# Designing a minibinder against an FHA domain

The target is an FHA domain-containing protein from Spirochaetota, possibly just one domain of it: MSKEFKFPDNVFLEIAKGSGTGKKFPLTEKSMSIGRAQDCTVTIESEFISRRHAQIVFRCGHFTIIDLASRNKTKVNGHSHLEKNLKHLDIIAIGDTELVFNWPDQESYTREYLSPDEKNPH

The starting design is a 91-residue minibinder: QEEELSEEEEEELIDRFIELAERLIEIESMLEEGGEGRASKKLKKAAEELLEEMEEVQERAKKLDNPPLIINVEYYIRKIRKIRERNFDDV

Predicted structure:
């Protein structure tokens, strides 16, 4: 039986530094783009951000950020990554902008979908 | 003219790259779930197909002279090769 991962509620990015500080972007799709281009899911106006800078994908119970060949790279918690699984409160730095990844229920979600077999009595 | 064609080809190539990266995430997740012995034949085939497709993306990225994409694709090619080496015993 294949395991199905329900798309979680209440997951969002929030600008913590840079233009638009305090702005929130709900993550409501399985694959969402971040960049300067107006057709990105998360649009941030900055010359230091590539037109298509990064993609966030939800697969197998995780949100993964993927760098899209950005000029200034994508950092998570101060380190450059070509790809990284995101944890609640991770800080994503792109150009002059910092975004906080918010998934308050991530621990509960992970326990529910990645827990050991519950039918193993003691 | 060349700039406009390059932008369209670049956007298409980035879309292709995302698709292949998503497939790698699925393969890695399947390796983590266990059952590697039973699933290694399918995972081996999937990894080999993914490698060929990612190498095509790399050739296109070189043709477009897009060094950041070449670097990103090379990173993924190295990951796929490690999977292939890990599970390529005959099953």
């Amino acid at each position: 039986m294949s395991k199905e991962f329900k798309f979680p509620d209440n997951v969002f990015l929030e600008i913590a530094k840079g233009s638009g500080t305090g702005k929130k972007f709900p993550l409501t799709e399985k694959s969402m783009s971040i960049g300067r281009a107006q057709d990105c899911t998360v649009t941030i106006e900055s010359e230091f951000i590539s037109r298509r800078h990064a993609q966030i994908v939800f697969r197998c119970g995780h949100f993964t950020i993927i760098d899209l060949a950005s000029r200034n790279k994508t950092k998570v918690n101060g380190h450059s990554h070509l790809e990284k699984n995101l944890k609640h409160l991770d800080i994503i730095a792109i150009g002059d902008t910092e975004l906080v990844f918010n998934w308050p229920d991530q621990e509960s979600y992970t326990r529910e979908y990645l827990s050991p077999d519950e039918k193993n009595p003691h | 003219q060349e700039e406009e064609l390059s932008e369209e080809e670049e956007e298409e190539l980035i879309d292709r790259f995302i698709e292949l990266a998503e497939r790698l995430i699925e393969i890695e997740s399947m390796l983590e779930e266990g059952g590697e012995g039973r699933a290694s034949k399918k995972l081996k085939k999937a990894a080999e197909e993914l490698l060929e497709e990612m190498e095509e993306v790399q050739e296109r990225a070189k043709k477009l002279d897009n060094p950041p994409l070449i670097i990103n694709v090379e990173y993924y090619i190295r990951k796929i090769r490690k999977i292939r080496e890990r599970n390529f015993d005959d099953v």

The site includes the target's strand residues S31, Q55, V57, R59, I66, D67 and E83, and its loop residues R51, R52, C60, L68, A69 and L82. Binder helix 1 runs from the target's R51 and R52, past L68 and I66, to R59 and C60. Binder helix 3 lies against the target's A69, L82 and E83.

All structures and outcomes here are computed by a model, and no binding was measured. Each mutant is made from the running best, initially the starting design, and compared with it.

## Helix 3 and the far end of helix 1

What does Y75->M, in binder helix 3, do?

Prediction: It is harmless, leaving the design about level. Tyrosine rests against the target's L82 and E83, while methionine reaches only L82, which the binder's Y76 now touches too. A long nonpolar side chain seems an adequate partner for that leucine. With no gain, the mutation is not kept.

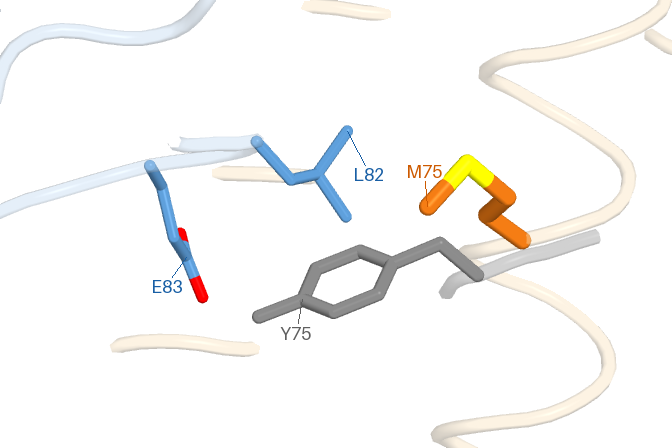
Y75->M beside the target's L82 and E83, with the old side chain gray, the new one orange and target residues blue. Each close-up shows one of several predicted models, with close polar atoms joined by dashes; the text follows the consensus of the predictions, so the two can differ.

How does L69->F, earlier in the same helix, fare?

Prediction: The model finds this mutant less likely to bind. Leucine only grazes the target's A69, and phenylalanine makes fuller contact, but the binder's N72 loses a hydrogen bond to the target's D67. The ring may nudge its neighbours out of place.

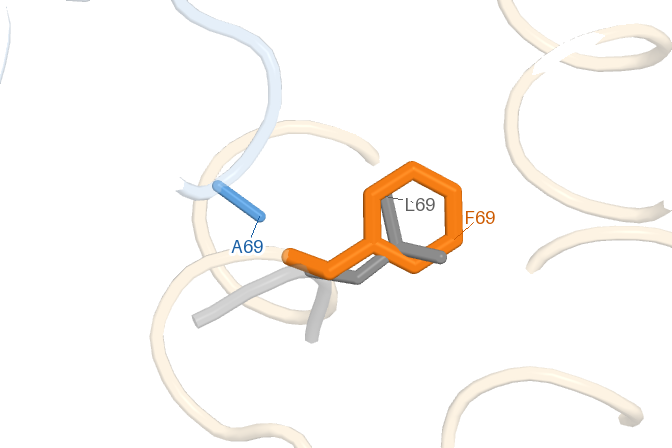
L69->F next to the target's A69.

What follows from E26->F in helix 1?

Prediction: The mutation is harmful. Glutamate forms a salt bridge with the target's R59, whereas phenylalanine leans on the target's C60. The new nonpolar contact apparently cannot repay the lost charge pair.

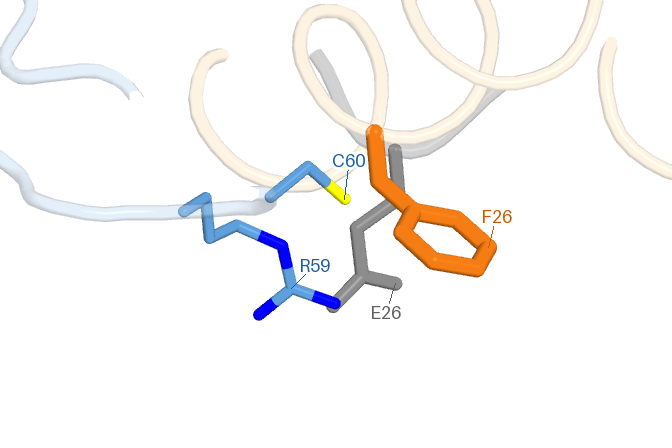
E26->F with the target's R59 and C60.

Back in helix 3, what about Y75->S?

Prediction: Binding becomes less likely, by the model. Like methionine, serine keeps the contact with the target's L82 and gives up E83. The difference probably lies in how little of the leucine a small polar side chain can cover.

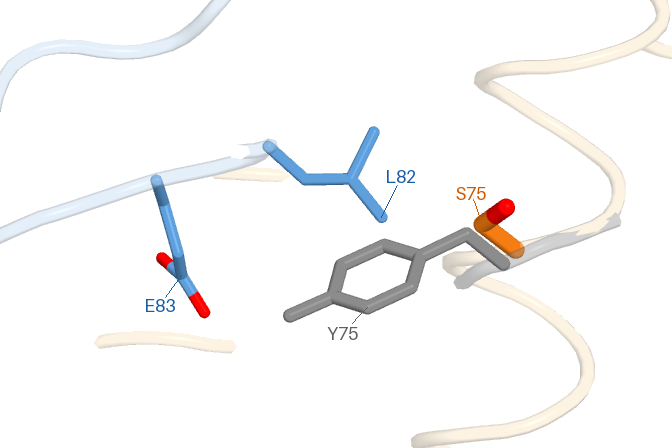
Y75->S with the target's L82 and E83.

## The middle of helix 1 and the face of helix 3

What happens when E22->D shortens an acid in helix 1?

Prediction: It is very harmful, and the model cannot place the binder with confidence. Glutamate hydrogen-bonds to the target's S31, lies against V57 and R59, and forms a salt bridge with R59. Aspartate has the same charge with one carbon less, so reach may matter, as may its poorer fit in helices.

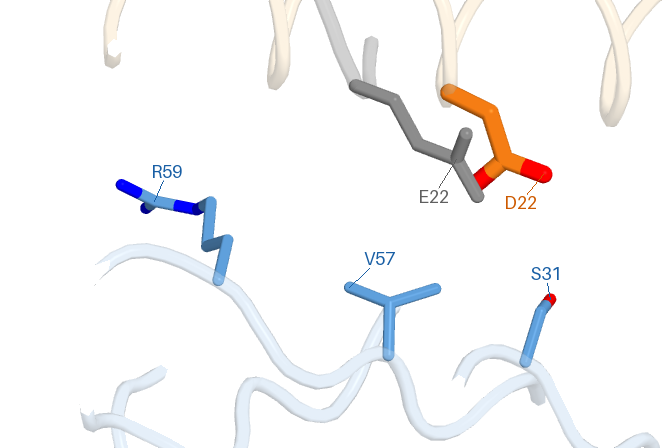
E22->D with the target's S31, V57 and R59.

How does the design respond to Y75->K?

Prediction: This mutation is harmful. Lysine touches the target's L82, but loses tyrosine's contact with E83 and forms no salt bridge there. Taken with methionine and serine, it suggests that the position needs a side chain both sizeable and largely nonpolar.

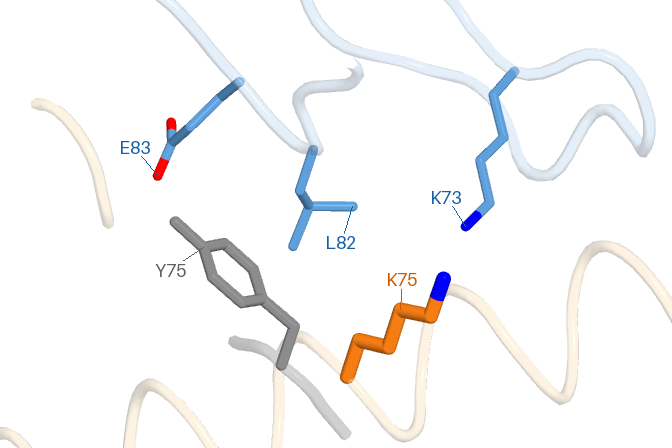
Y75->K among the target's K73, L82 and E83.

What comes of reversing a charge with E26->K?

Prediction: The mutant is less likely to bind, by the model. Lysine still lies against the target's R59, but the salt bridge is gone and like charges are now neighbours. At the other end of the site, the binder's D15 also loses its bridge to the target's R52.

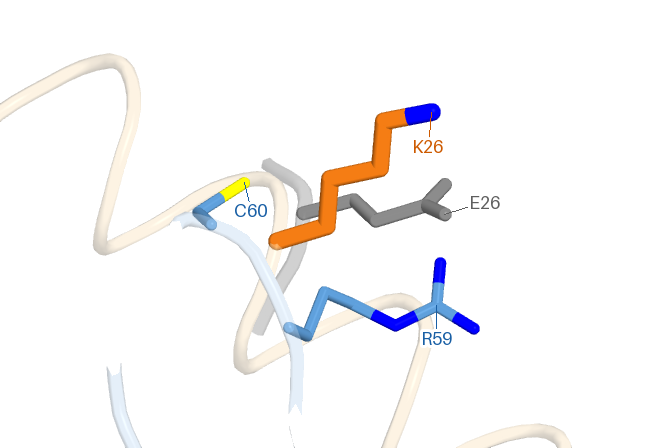
E26->K near the target's R59 and C60.

What is the effect of P68->K in helix 3?

Prediction: The change is harmless, with no clear gain. Proline touches the target's A69, and lysine touches both A69 and S70. This loop-facing position seems tolerant, but the extra contact earns nothing and proline stays.

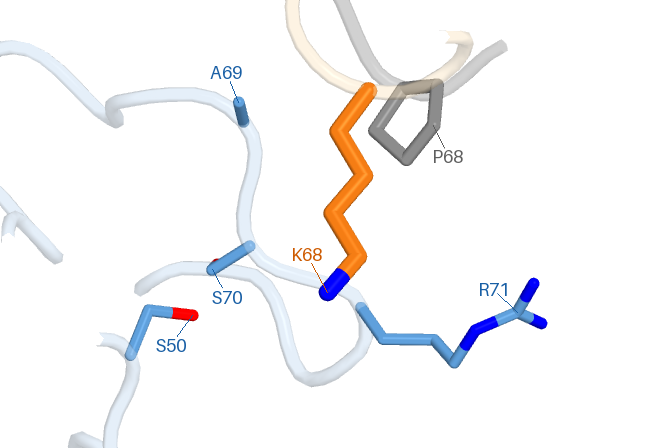
P68->K by the target's S50, A69, S70 and R71.

And I18->E, in helix 1?

Prediction: Harmful, with no reliable placement of the binder. Isoleucine nestles against the target's Q55 and L68. Glutamate would put a charge against that leucine, where shedding its water is likely to be costly.

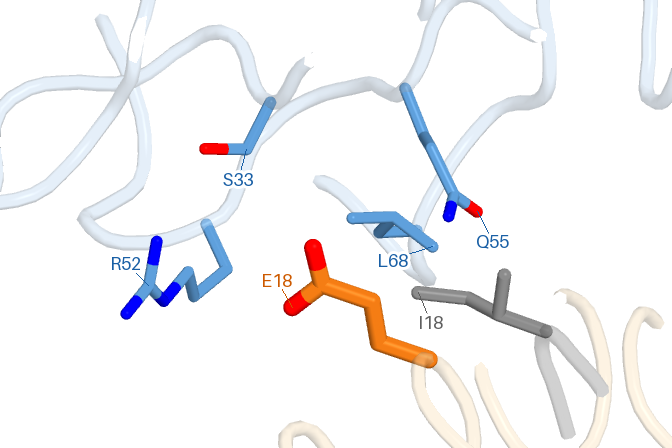
I18->E with the target's S33, R52, Q55 and L68.

## Around the target's E83 and R59

Where does K79->H, in helix 3, leave the design?

Prediction: It is far less likely to bind, by the model, which settles on no trustworthy complex. Lysine forms a salt bridge with the target's E83. Histidine is shorter and mostly uncharged at neutral pH, so it probably cannot stand in.

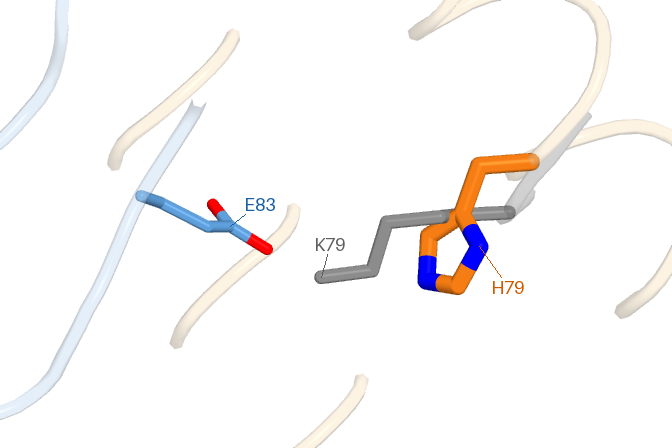
K79->H opposite the target's E83.

What does I25->Y do in helix 1?

Prediction: The mutation is harmful. Isoleucine touches the target's T64, while tyrosine reaches R59 and I66 and hydrogen-bonds to E83. Meanwhile the binder's E22, S29 and Y76 lose packing against the target's R59, C60 and E83, respectively. The ring seems to gain its contacts by crowding out others.

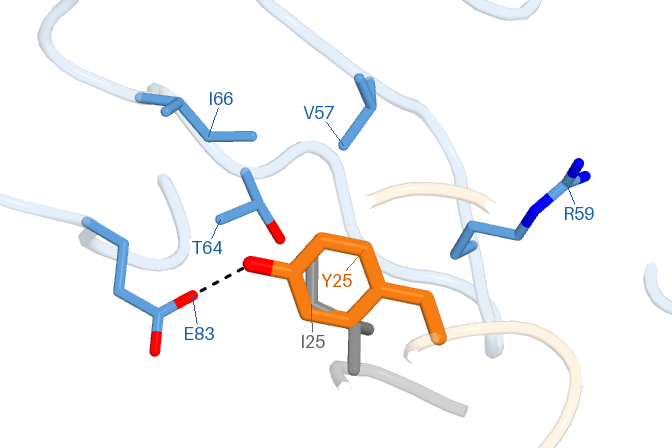
I25->Y among the target's V57, R59, T64, I66 and E83.

How does Y76->L, in helix 3, turn out?

Prediction: It is very harmful, leaving the binder's position uncertain. Tyrosine lies against the target's E83 and hydrogen-bonds to it. Leucine lacks both the hydroxyl and the ring, and this mutant cannot separate the two losses.

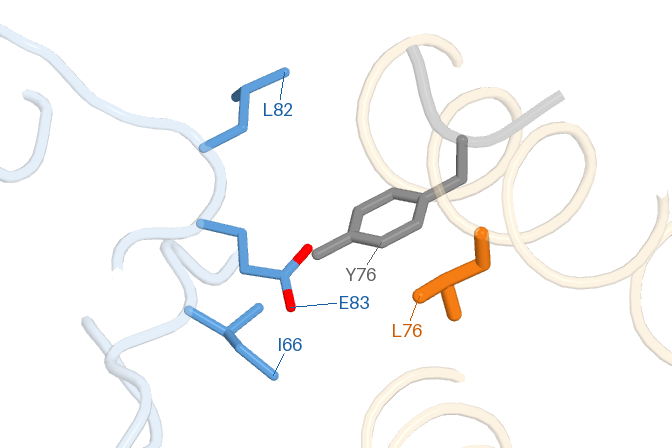
Y76->L with the target's I66, L82 and E83.

What happens when E22->Q swaps an acid for an amide?

Prediction: The model rates binding as less likely. Glutamine keeps the hydrogen bond to the target's S31, but loses the salt bridge with R59 and the packing against V57 and R59. Several nonpolar contacts along helix 1 go too. Since aspartate does worse still, both length and charge appear to count.

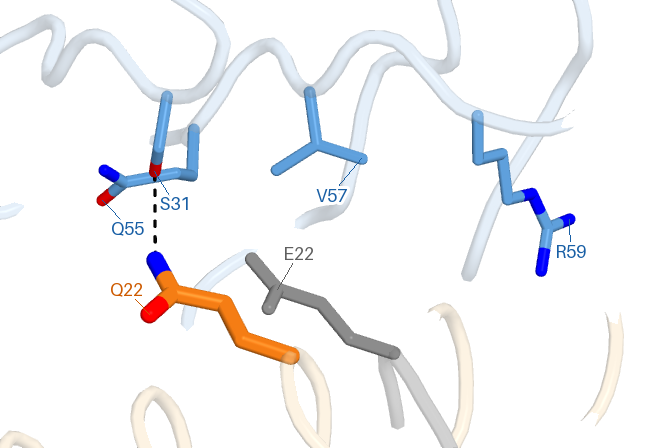
E22->Q with the target's S31, Q55, V57 and R59.

One turn along, what about E26->R?

Prediction: This mutation is very harmful, and no dependable complex emerges. An arginine replaces the acid that pairs with the target's R59, so repulsion is plausible. The contacts do not explain why it does worse than lysine.

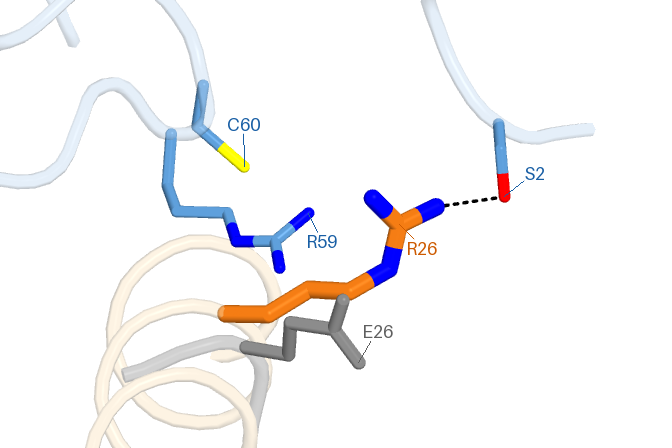
E26->R near the target's S2, R59 and C60.

How does E26->Q compare with the running best?

Prediction: It is harmful, and the binder's placement is again doubtful. Glutamine has nearly glutamate's shape but cannot form a salt bridge with the target's R59. Aromatic, basic and neutral polar replacements all do worse, which points to the negative charge as what matters in this design.

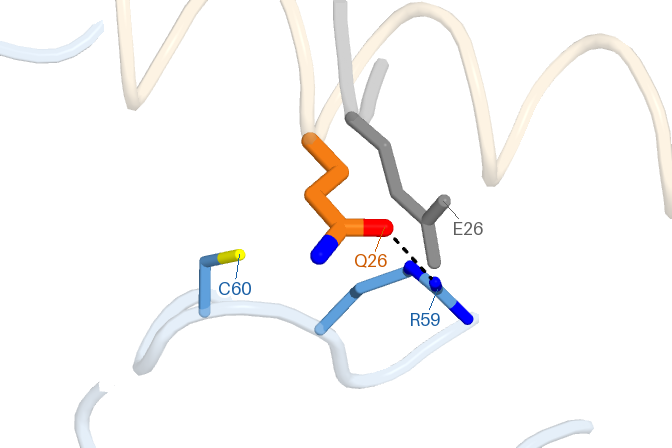
E26->Q beside the target's R59 and C60.

## Near the target's I66 and L68, and the binder's N-terminus

What does A21->L, in the middle of helix 1, bring?

Prediction: The mutation is helpful. Alanine hardly reaches the target's I66, while leucine sits against it, probably filling a nonpolar gap. Other contacts shift as well. The binder's E28 gains a salt bridge with the target's R59, and its I18 and E32 meet the target's R52 and C60. The binder's I14, D15 and F17 lose their respective links to the target's L68, R52 and I66. This mutant becomes the running best.

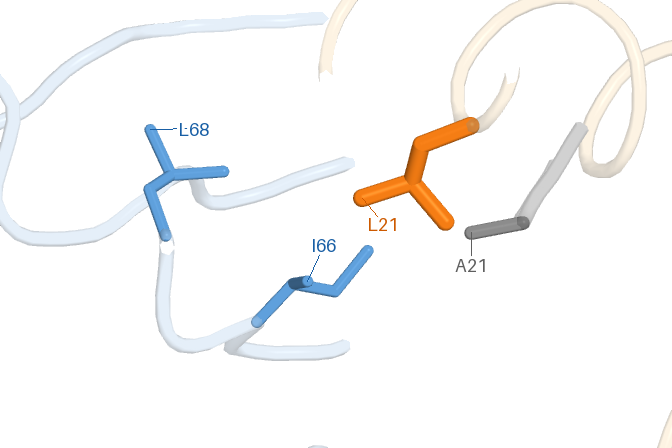
A21->L with the target's I66 and L68.

With L21 in place, what does N72->L in helix 3 do?

Prediction: By the model, this mutant is more likely to bind. Asparagine hydrogen-bonds to the target's D67 in the starting design, but in the running best it only touches A69. Leucine instead contacts the target's L68 and L82, whose nonpolar side chains probably suit it better than an amide. The binder's E11 gains a salt bridge with the target's R52, and I14 replaces I18 against that arginine, while the binder's I71 leaves the target's L82. The running best now carries both leucines.

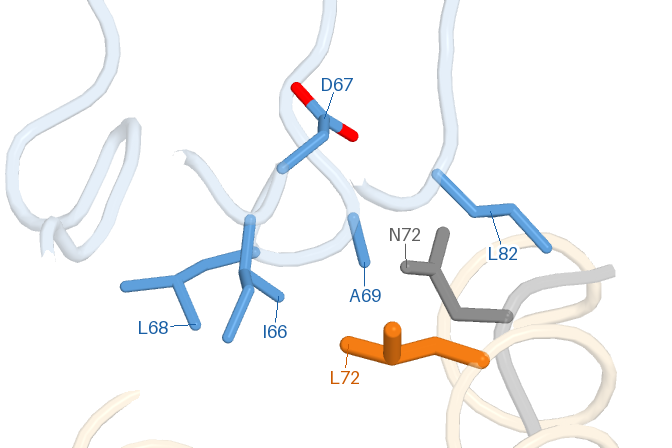
N72->L among the target's I66, D67, L68, A69 and L82.

What of S6->R, near the start of helix 1?

Prediction: It is harmless and makes little difference. Neither serine nor arginine has a lasting contact with the target, so the added charge seems to have no partner. Serine stays.

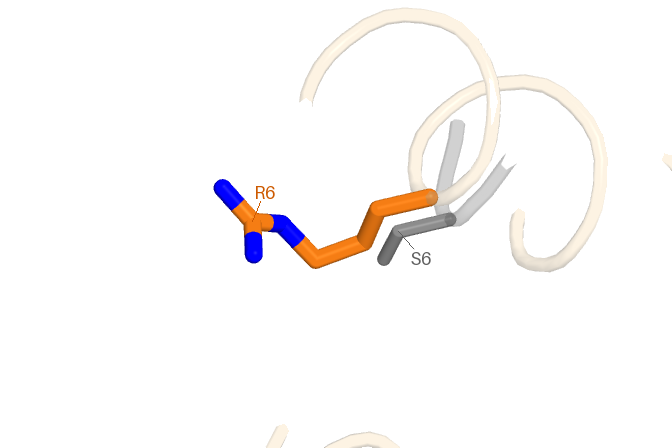
S6->R, with no target residue close enough to be drawn.

## The whole interface

The overall best carries A21->L and N72->L: QEEELSEEEEEELIDRFIELLERLIEIESMLEEGGEGRASKKLKKAAEELLEEMEEVQERAKKLDNPPLIILVEYYIRKIRKIRERNFDDV

By the model, it is far more likely to bind than the starting design, and its interface is predicted with confidence.

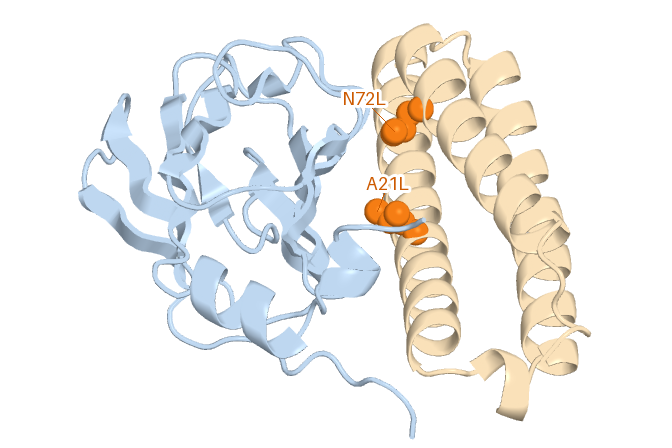
The final complex, with the target pale blue, the binder pale orange and the mutated side chains at 21 and 72 as orange spheres.

The predictions favor a nonpolar centre over the target's I66, L68 and L82. Leucines at binder positions 21 and 72 cover this patch, alongside the isoleucine at 18. Binder position 75 does best with a sizeable, largely nonpolar residue such as tyrosine or methionine.

Around that centre, they favor matched polar partners. The target's E83 is best served by tyrosine at binder position 76 and lysine at 79. The target's R51 and R52 pair with acids, here the binder's E11 and D15, though neither was varied. Near the target's S31 and R59, the model prefers glutamate at binder positions 22 and 26. Those preferences come from the starting design: in the final complex the binder's E22 still holds S31, but E28 supplies the salt bridge to R59.

The predictions argue against shortening or neutralizing the binder's E22, removing the negative charge at 26, or placing a charge at 18 or 75. They also disfavor the aromatic rings tried at 25 and 69, which add contacts at the expense of existing ones. Binder positions 6 and 68 accept the basic residues tried but gain nothing from them.